The target is an EVE domain-containing protein from Eubacteriales.

Target sequence: MRKFLTPFNINKYDAISAYNSLDEIDWTIRTKMKVGDEVYFYCSNPIQKVLMKGVVTKAEVTFDEMIDDSKFYKNEKDVKVDNGRNYIRIKILNIYSKDKSDLLTFEYLKDNGLKGYIQSAQMLDKNKELYDYINKVDNM

Starting binder sequence: MTKAEMLAELERLDAQIAPNIPELRRLWADDPAGRERVERIARQKERTRAGLPRMSEQRLRARIELNEFLLDQTRRAIAESQ

A model of the two together, with the target as the first chain:
Amino acid sequence: MRKFLTPFNINKYDAISAYNSLDEIDWTIRTKMKVGDEVYFYCSNPIQKVLMKGVVTKAEVTFDEMIDDSKFYKNEKDVKVDNGRNYIRIKILNIYSKDKSDLLTFEYLKDNGLKGYIQSAQMLDKNKELYDYINKVDNM
Amino acid sequence: MTKAEMLAELERLDAQIAPNIPELRRLWADDPAGRERVERIARQKERTRAGLPRMSEQRLRARIELNEFLLDQTRRAIAESQ
């Protein structure tokens, strides 16, 4: 089982509200993932912390198959369109409490092995220090 | 465990972590990656300690678990460096 850290922009897409309403969401993540892979969602500016954890339930979702989450986009122009890409279906596992998410800020991640910024999906299995830290906080 | 007991436990853990920082600085003095890592550990120790004065019991429990993790991490690092 692999684990990934991936960013989302709450100013474009309110993933928090989406996962409070929907069990699964289809993501435009470019990194290839497999069913059973776990995903930690890092909310970028202004929040700058990991807020949620999910699991991949379908690796290649077509536009015609995707779950309608259009109401969670801030602007209609940013709603998913059919451009020939497949999506990754991710089921929510946890929406973290403040006591956990406050330990998963950019600063805590940086102090525990994060290299650079979180601009795209990255495999945590290649970064043992960060993997161990996120796993510890998740399991609190 | 009461809030006062949780704060006392945090102080006890912090005191056990404290001597491990200079020991790692010494063990890793000639390793640039090690020197960077021990300063990150030191910053995390201070960040965890600094945030305490009005935390809820749930947040204090999370901080205790984080200090336990840091203590284990520094002990293992020392053992592996010898």

All structures and binding outcomes here are computed predictions, not measurements.

Problem: Does a candidate with the binder edits R47K, A62I and L66Y show enhanced predicted affinity over the starting sequence?

Solution: No, greatly diminished. Originally, binder Arg47 forms salt bridges with target Glu107 and Asp111, Ala62 grazes the target surface, and Leu66 rests against target Tyr133 and Met140. The candidate has no reliable docked position, and the loss cannot be assigned to any one edit.

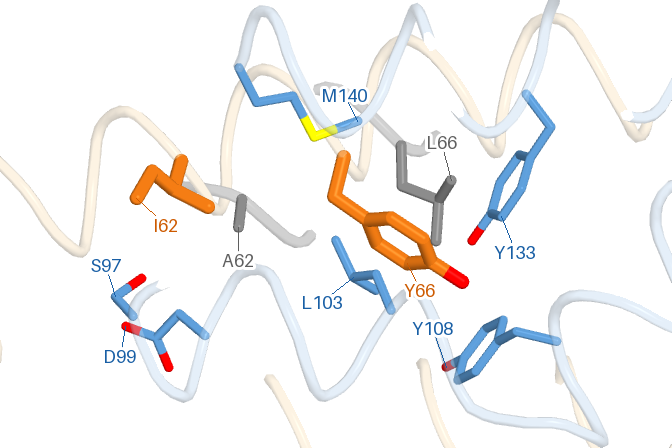
L66Y and A62I near target Asp99, Leu103, Tyr133 and Met140, with old side chains gray, new ones orange and target residues blue. Only one of the repeated predictions is pictured each time, with dashes for its possible hydrogen bonds; the description keeps to bonds found in a majority of the models.

Problem: Is E65Q predicted to be affinity-enhancing, affinity-reducing or neutral?

Solution: Strongly affinity-reducing. Glu65, on the binder's third helix, pairs with target Lys136 and lies against target Met140. Glutamine is similar in size but uncharged, and no convincing complex forms, which suggests that the negative charge matters.

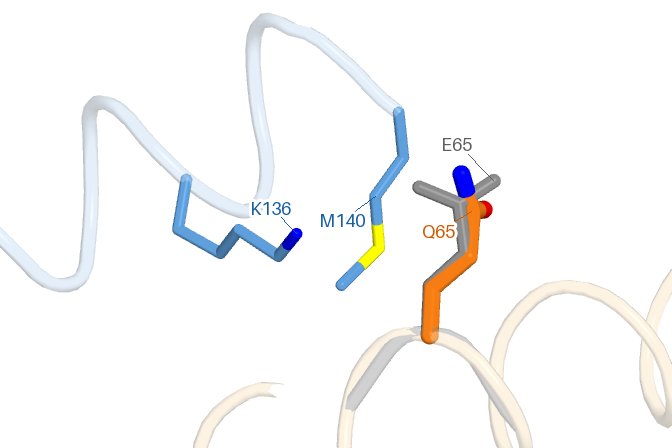
E65Q beside target Lys136 and Met140.

Problem: What does Q44I do to modelled affinity for the target?

Solution: Lowers it sharply. Gln44, on the binder's second helix, sits against target Tyr108 and hydrogen-bonds to target Asn112. An isoleucine side chain cannot make that bond, which may be why the binder's placement becomes uncertain.

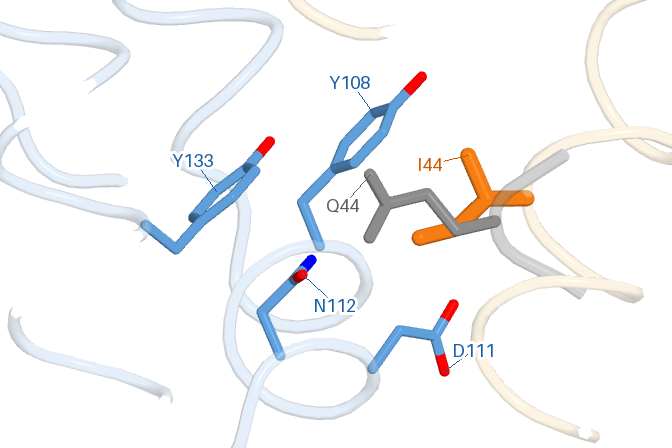
Q44I overlaid on the earlier pose, with target Tyr108 and Asn112.

Problem: What is the expected binding outcome of S56N relative to the starting sequence?

Solution: Likely improved, and this candidate becomes the parent sequence for further edits. Position 56 lies in a binder loop, where neither serine nor asparagine keeps steady contact with the target. The contacts do not explain the gain.

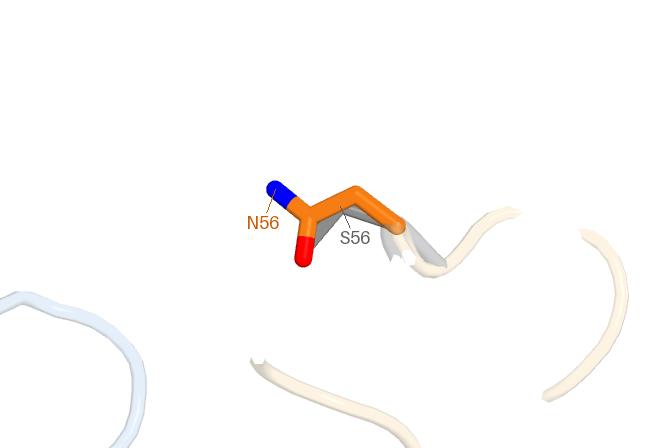
S56N, with no target residue close enough to draw.

Problem: Could you say whether R59A tends to improve or spoil predicted binding?

Solution: It tends to improve it, and the edit is kept. Arg59, on the binder's third helix, contacts target Asp99 and pairs with Asp102, but also sits near the target's positive Lys98. Alanine only brushes Asp99, while binder Thr48 gains a hydrogen bond to target Tyr108. Shedding bulk and charge repulsion may let the helices settle better.

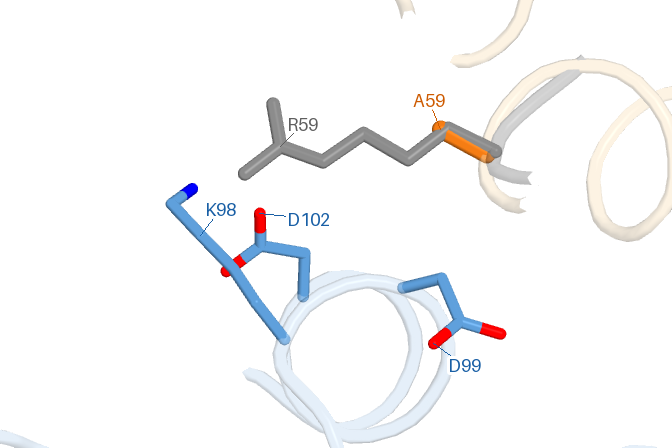
R59A beside target Lys98, Asp99 and Asp102.

Problem: Does the R43K candidate show enhanced predicted affinity over the parent sequence?

Solution: No, greatly diminished. Arg43, on the binder's second helix, forms a salt bridge with target Asp111. Lysine loses it and merely skims target Tyr108. Since the charge is unchanged, arginine's reach or its broad guanidinium group probably matters.

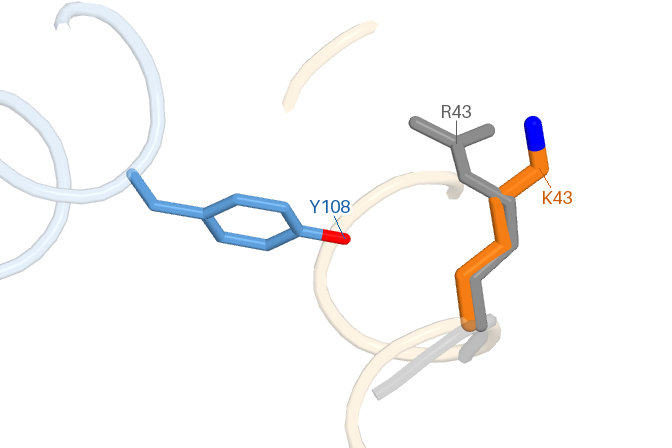
R43K near target Tyr108, with the old binder overlaid on the new pose.

Problem: How would you classify R43K, R47M and R63F together: affinity-enhancing, affinity-reducing or neutral?

Solution: Strongly affinity-reducing in the prediction. The binder gives up Arg43 and Arg47, both paired with target Asp111, along with Arg63 against target Leu103, and no dependable complex emerges. R43K is damaging alone, so this says little about the other edits.

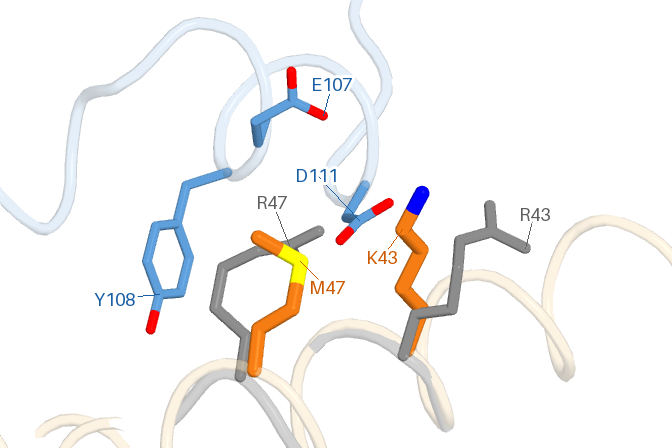
R47M and R43K overlaid on the earlier pose, with target Glu107, Tyr108 and Asp111.

Problem: What does R40L do to computed affinity?

Solution: Lowers it greatly. Arg40, on the binder's second helix, hydrogen-bonds to the backbone of target Asp111 and forms a salt bridge with target Glu129. Leucine's side chain can do neither, a likely reason the candidate finds no clear docking position.

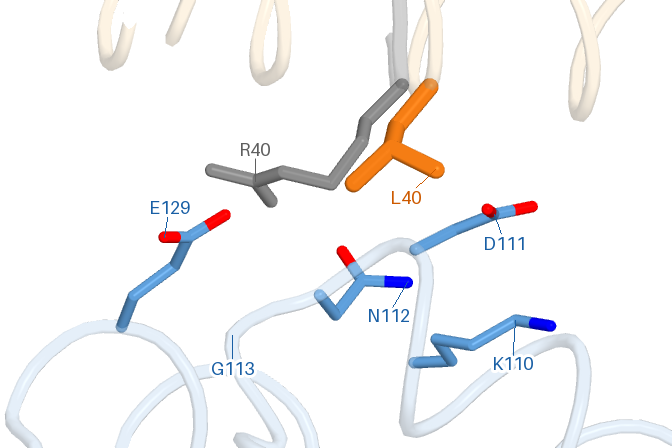
R40L overlaid on the earlier pose, with target Asp111 and Glu129.

Problem: What binding outcome is expected for A59N relative to the parent sequence?

Solution: Likely impaired. Binder Asn59 presses more fully on target Asp99 than alanine does, and binder Arg63 gains a hydrogen bond to target Tyr108. However, binder Arg47 and Leu66 lose their packing against target Glu107 and Met140, respectively. A larger residue at 59 may shift the fit elsewhere, and alanine stays.

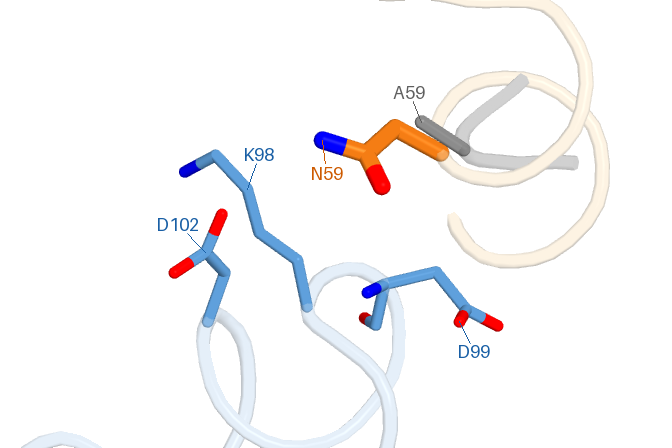
A59N beside target Lys98, Asp99 and Asp102.

Problem: Could you tell me whether F69D tends to improve or spoil modelled binding?

Solution: It tends to spoil it badly. Phe69, on the binder's third helix, lies against target Tyr133 and Lys136. Aspartate might seem a partner for that lysine, yet no reliable complex results. The ring's broad nonpolar surface appears more useful than a charge.

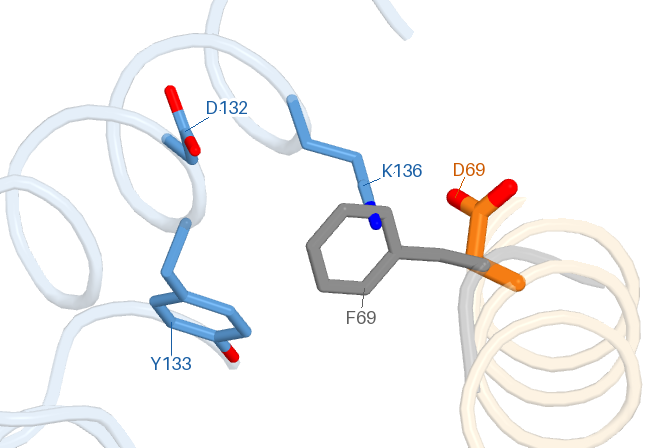
F69D beside target Asp132, Tyr133 and Lys136.

Problem: Does the R40V candidate show enhanced computed affinity over the parent sequence?

Solution: No, greatly diminished. The binder's placement again becomes uncertain without Arg40. Valine is short and nonpolar, so like leucine it presumably cannot replace the links to target Glu129 and the Asp111 backbone.

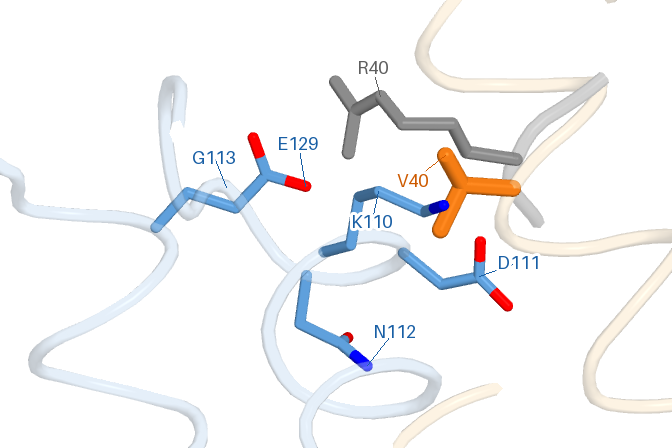
R40V overlaid on the earlier pose, with target Asp111 and Glu129.

Problem: Is the combination of R40K, R43H and R47M predicted to be affinity-enhancing, affinity-reducing or neutral?

Solution: Strongly affinity-reducing. These edits replace the binder arginines gathered around target Asp111, and no convincing bound arrangement remains. Disruption of that charged network is a plausible cause, though the individual effects cannot be separated here.

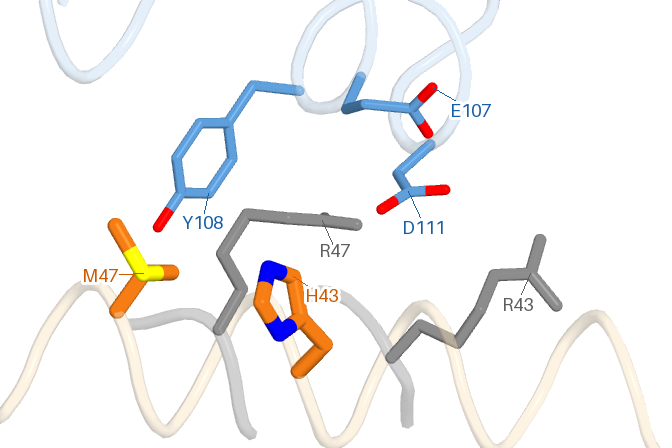
R47M and R43H beside target Glu107, Tyr108 and Asp111.

Problem: What does R63I do to predicted affinity?

Solution: Raises it, and the edit joins the parent sequence. Arg63, on the binder's third helix, rests on target Leu103. Isoleucine only grazes that residue, and binder Leu66 loses its packing against target Met140. An uncharged side chain may suit the neighboring leucine better, but the contacts alone do not account for the gain.

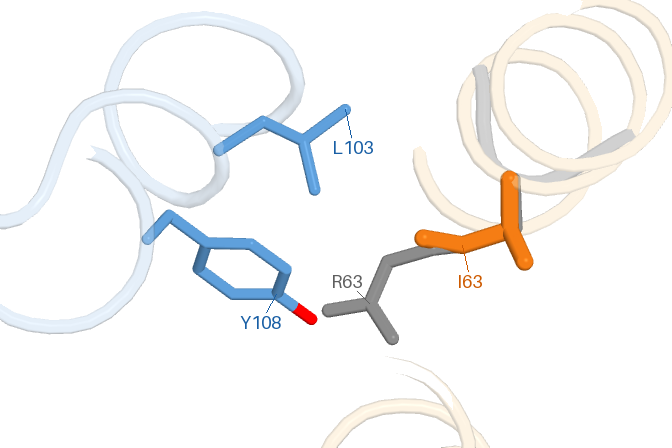
R63I near target Leu103 and Tyr108.

Problem: What is the expected binding outcome of E65W relative to the parent sequence?

Solution: Likely much impaired. In this parent, binder Glu65 lies against target Met140 without a steady salt bridge. Tryptophan offers more nonpolar surface, yet the candidate has no trustworthy docked position. Together with E65Q, this suggests a preference for negative charge near target Lys136, though bulk may also count.

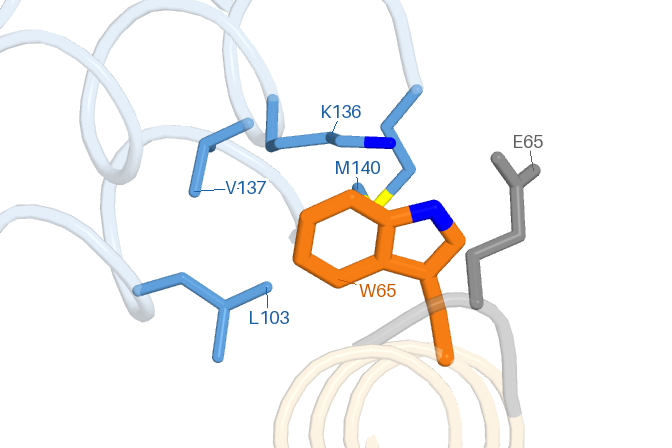
E65W among target Leu103, Lys136, Val137 and Met140.

Problem: Would you let me know whether I63V tends to improve or spoil predicted binding?

Solution: It seems to do neither, so the binder keeps Ile63. Both side chains make only glancing contact with target Leu103, and isoleucine's extra carbon apparently adds little.

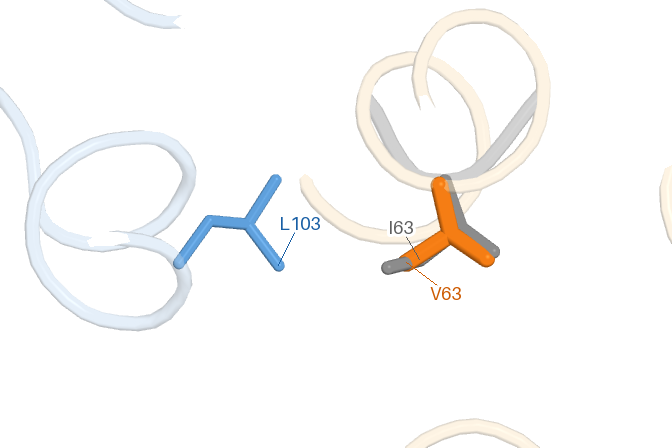
I63V near target Leu103.

Problem: Does a candidate with R43E, R47Y and F69K show enhanced modelled affinity over the parent sequence?

Solution: No, greatly diminished. The binder loses arginines that pair with target Asp111 and the ring that meets target Tyr133, and it cannot be placed reliably. Its new Glu43 could repel target Asp111, and its Lys69 target Lys136, but neither effect is isolated.

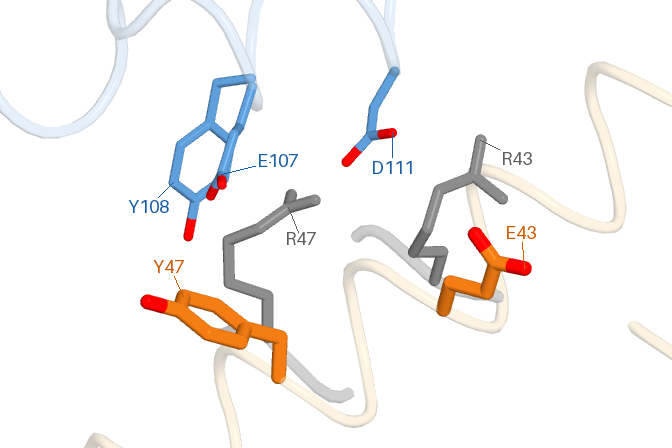
R47Y and R43E overlaid on the earlier pose, with target Glu107, Tyr108 and Asp111.

Problem: How would you classify R40K alone: affinity-enhancing, affinity-reducing or neutral?

Solution: It is predicted to be strongly affinity-reducing. Even with the positive charge preserved, no well-defined complex forms. Binder Arg40 engages target Glu129 and the Asp111 backbone at once, which its forked tip probably manages better than lysine's single amino group.

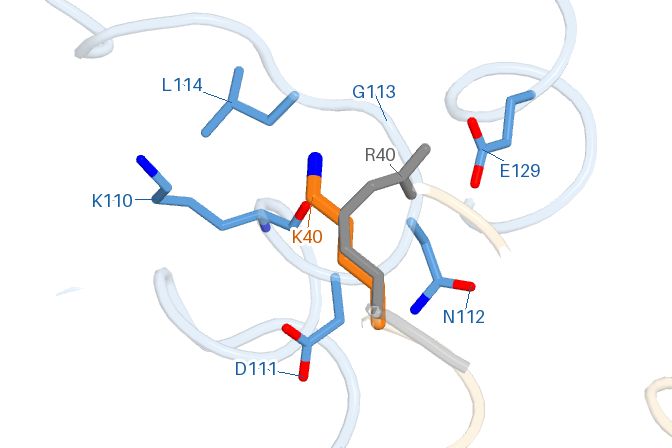
R40K overlaid on the earlier pose, with target Asp111, Gly113 and Glu129.

Problem: What does F69E do to computed affinity?

Solution: Lowers it sharply. Glutamate reaches farther than aspartate but likewise leaves the docking uncertain. The binder probably misses the ring against target Tyr133, and nearby target Asp132 may repel either acid.

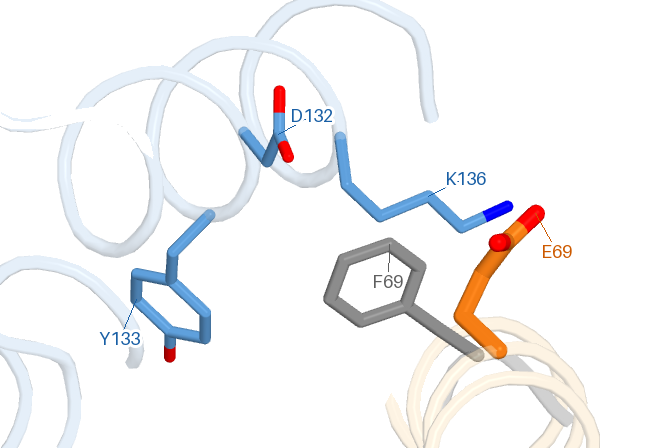
F69E overlaid on the earlier pose, with target Asp132, Tyr133 and Lys136.

Problem: What binding outcome is expected for I21V, A42Q and D72E together, relative to the parent sequence?

Solution: Likely improved, and all three are kept. They lie on the binder's first, second and third helices, respectively, and none touches the target consistently before or after. The contacts offer no explanation, and no single edit can take the credit.

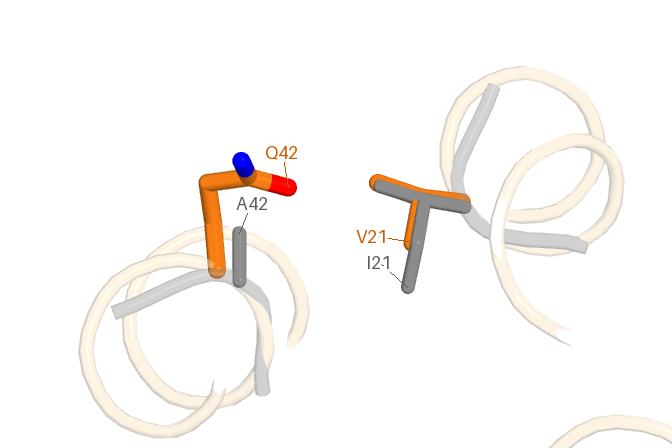
I21V and A42Q, with no target residue close enough to draw.

The best design overall carries I21V, A42Q, S56N, R59A, R63I and D72E, and its predicted binding is far better than that of the starting sequence.

Final binder sequence: MTKAEMLAELERLDAQIAPNVPELRRLWADDPAGRERVERIQRQKERTRAGLPRMNEQALRAIIELNEFLLEQTRRAIAESQ

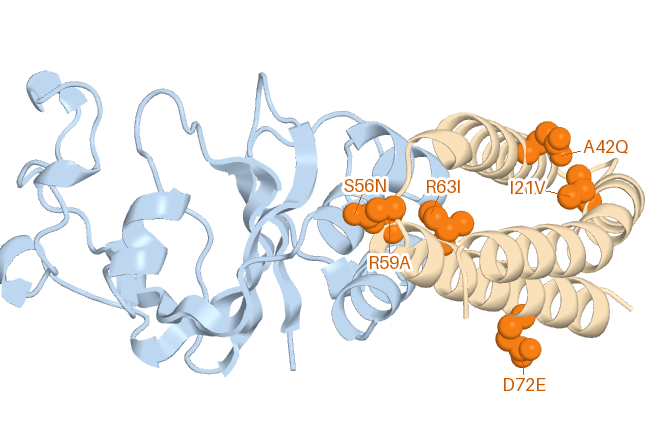
The final complex, with the target pale blue, the binder pale orange and side chains that differ from the start as orange spheres.

For this target, the predictions favor a binder whose second helix presents arginines to an acidic patch. Binder Arg40 reaches target Glu129 and the Asp111 backbone, Arg43 pairs with target Asp111, and Arg47 with target Glu107 and Asp111, although Arg47 is never edited alone. Beside them, the binder's polar Gln44 and Thr48 hydrogen-bond to target Asn112 and Tyr108, respectively.

On the third helix, the favored binder sets aromatic Phe69 against target Asp132, Tyr133 and Lys136, nonpolar Leu66 against target Leu103 and Tyr133, and acidic Glu65 beside target Met140. Its Gln58 and Ala62 meet target Asp99. The predictions prefer a small alanine at binder position 59 and isoleucine or valine at 63, and they also reward some edits away from the contacts.

The binder changes they disfavor are lysine in place of Arg40 or Arg43, nonpolar replacements for Arg40 or Gln44, loss of the acid at 65, and an acid in place of the ring at 69.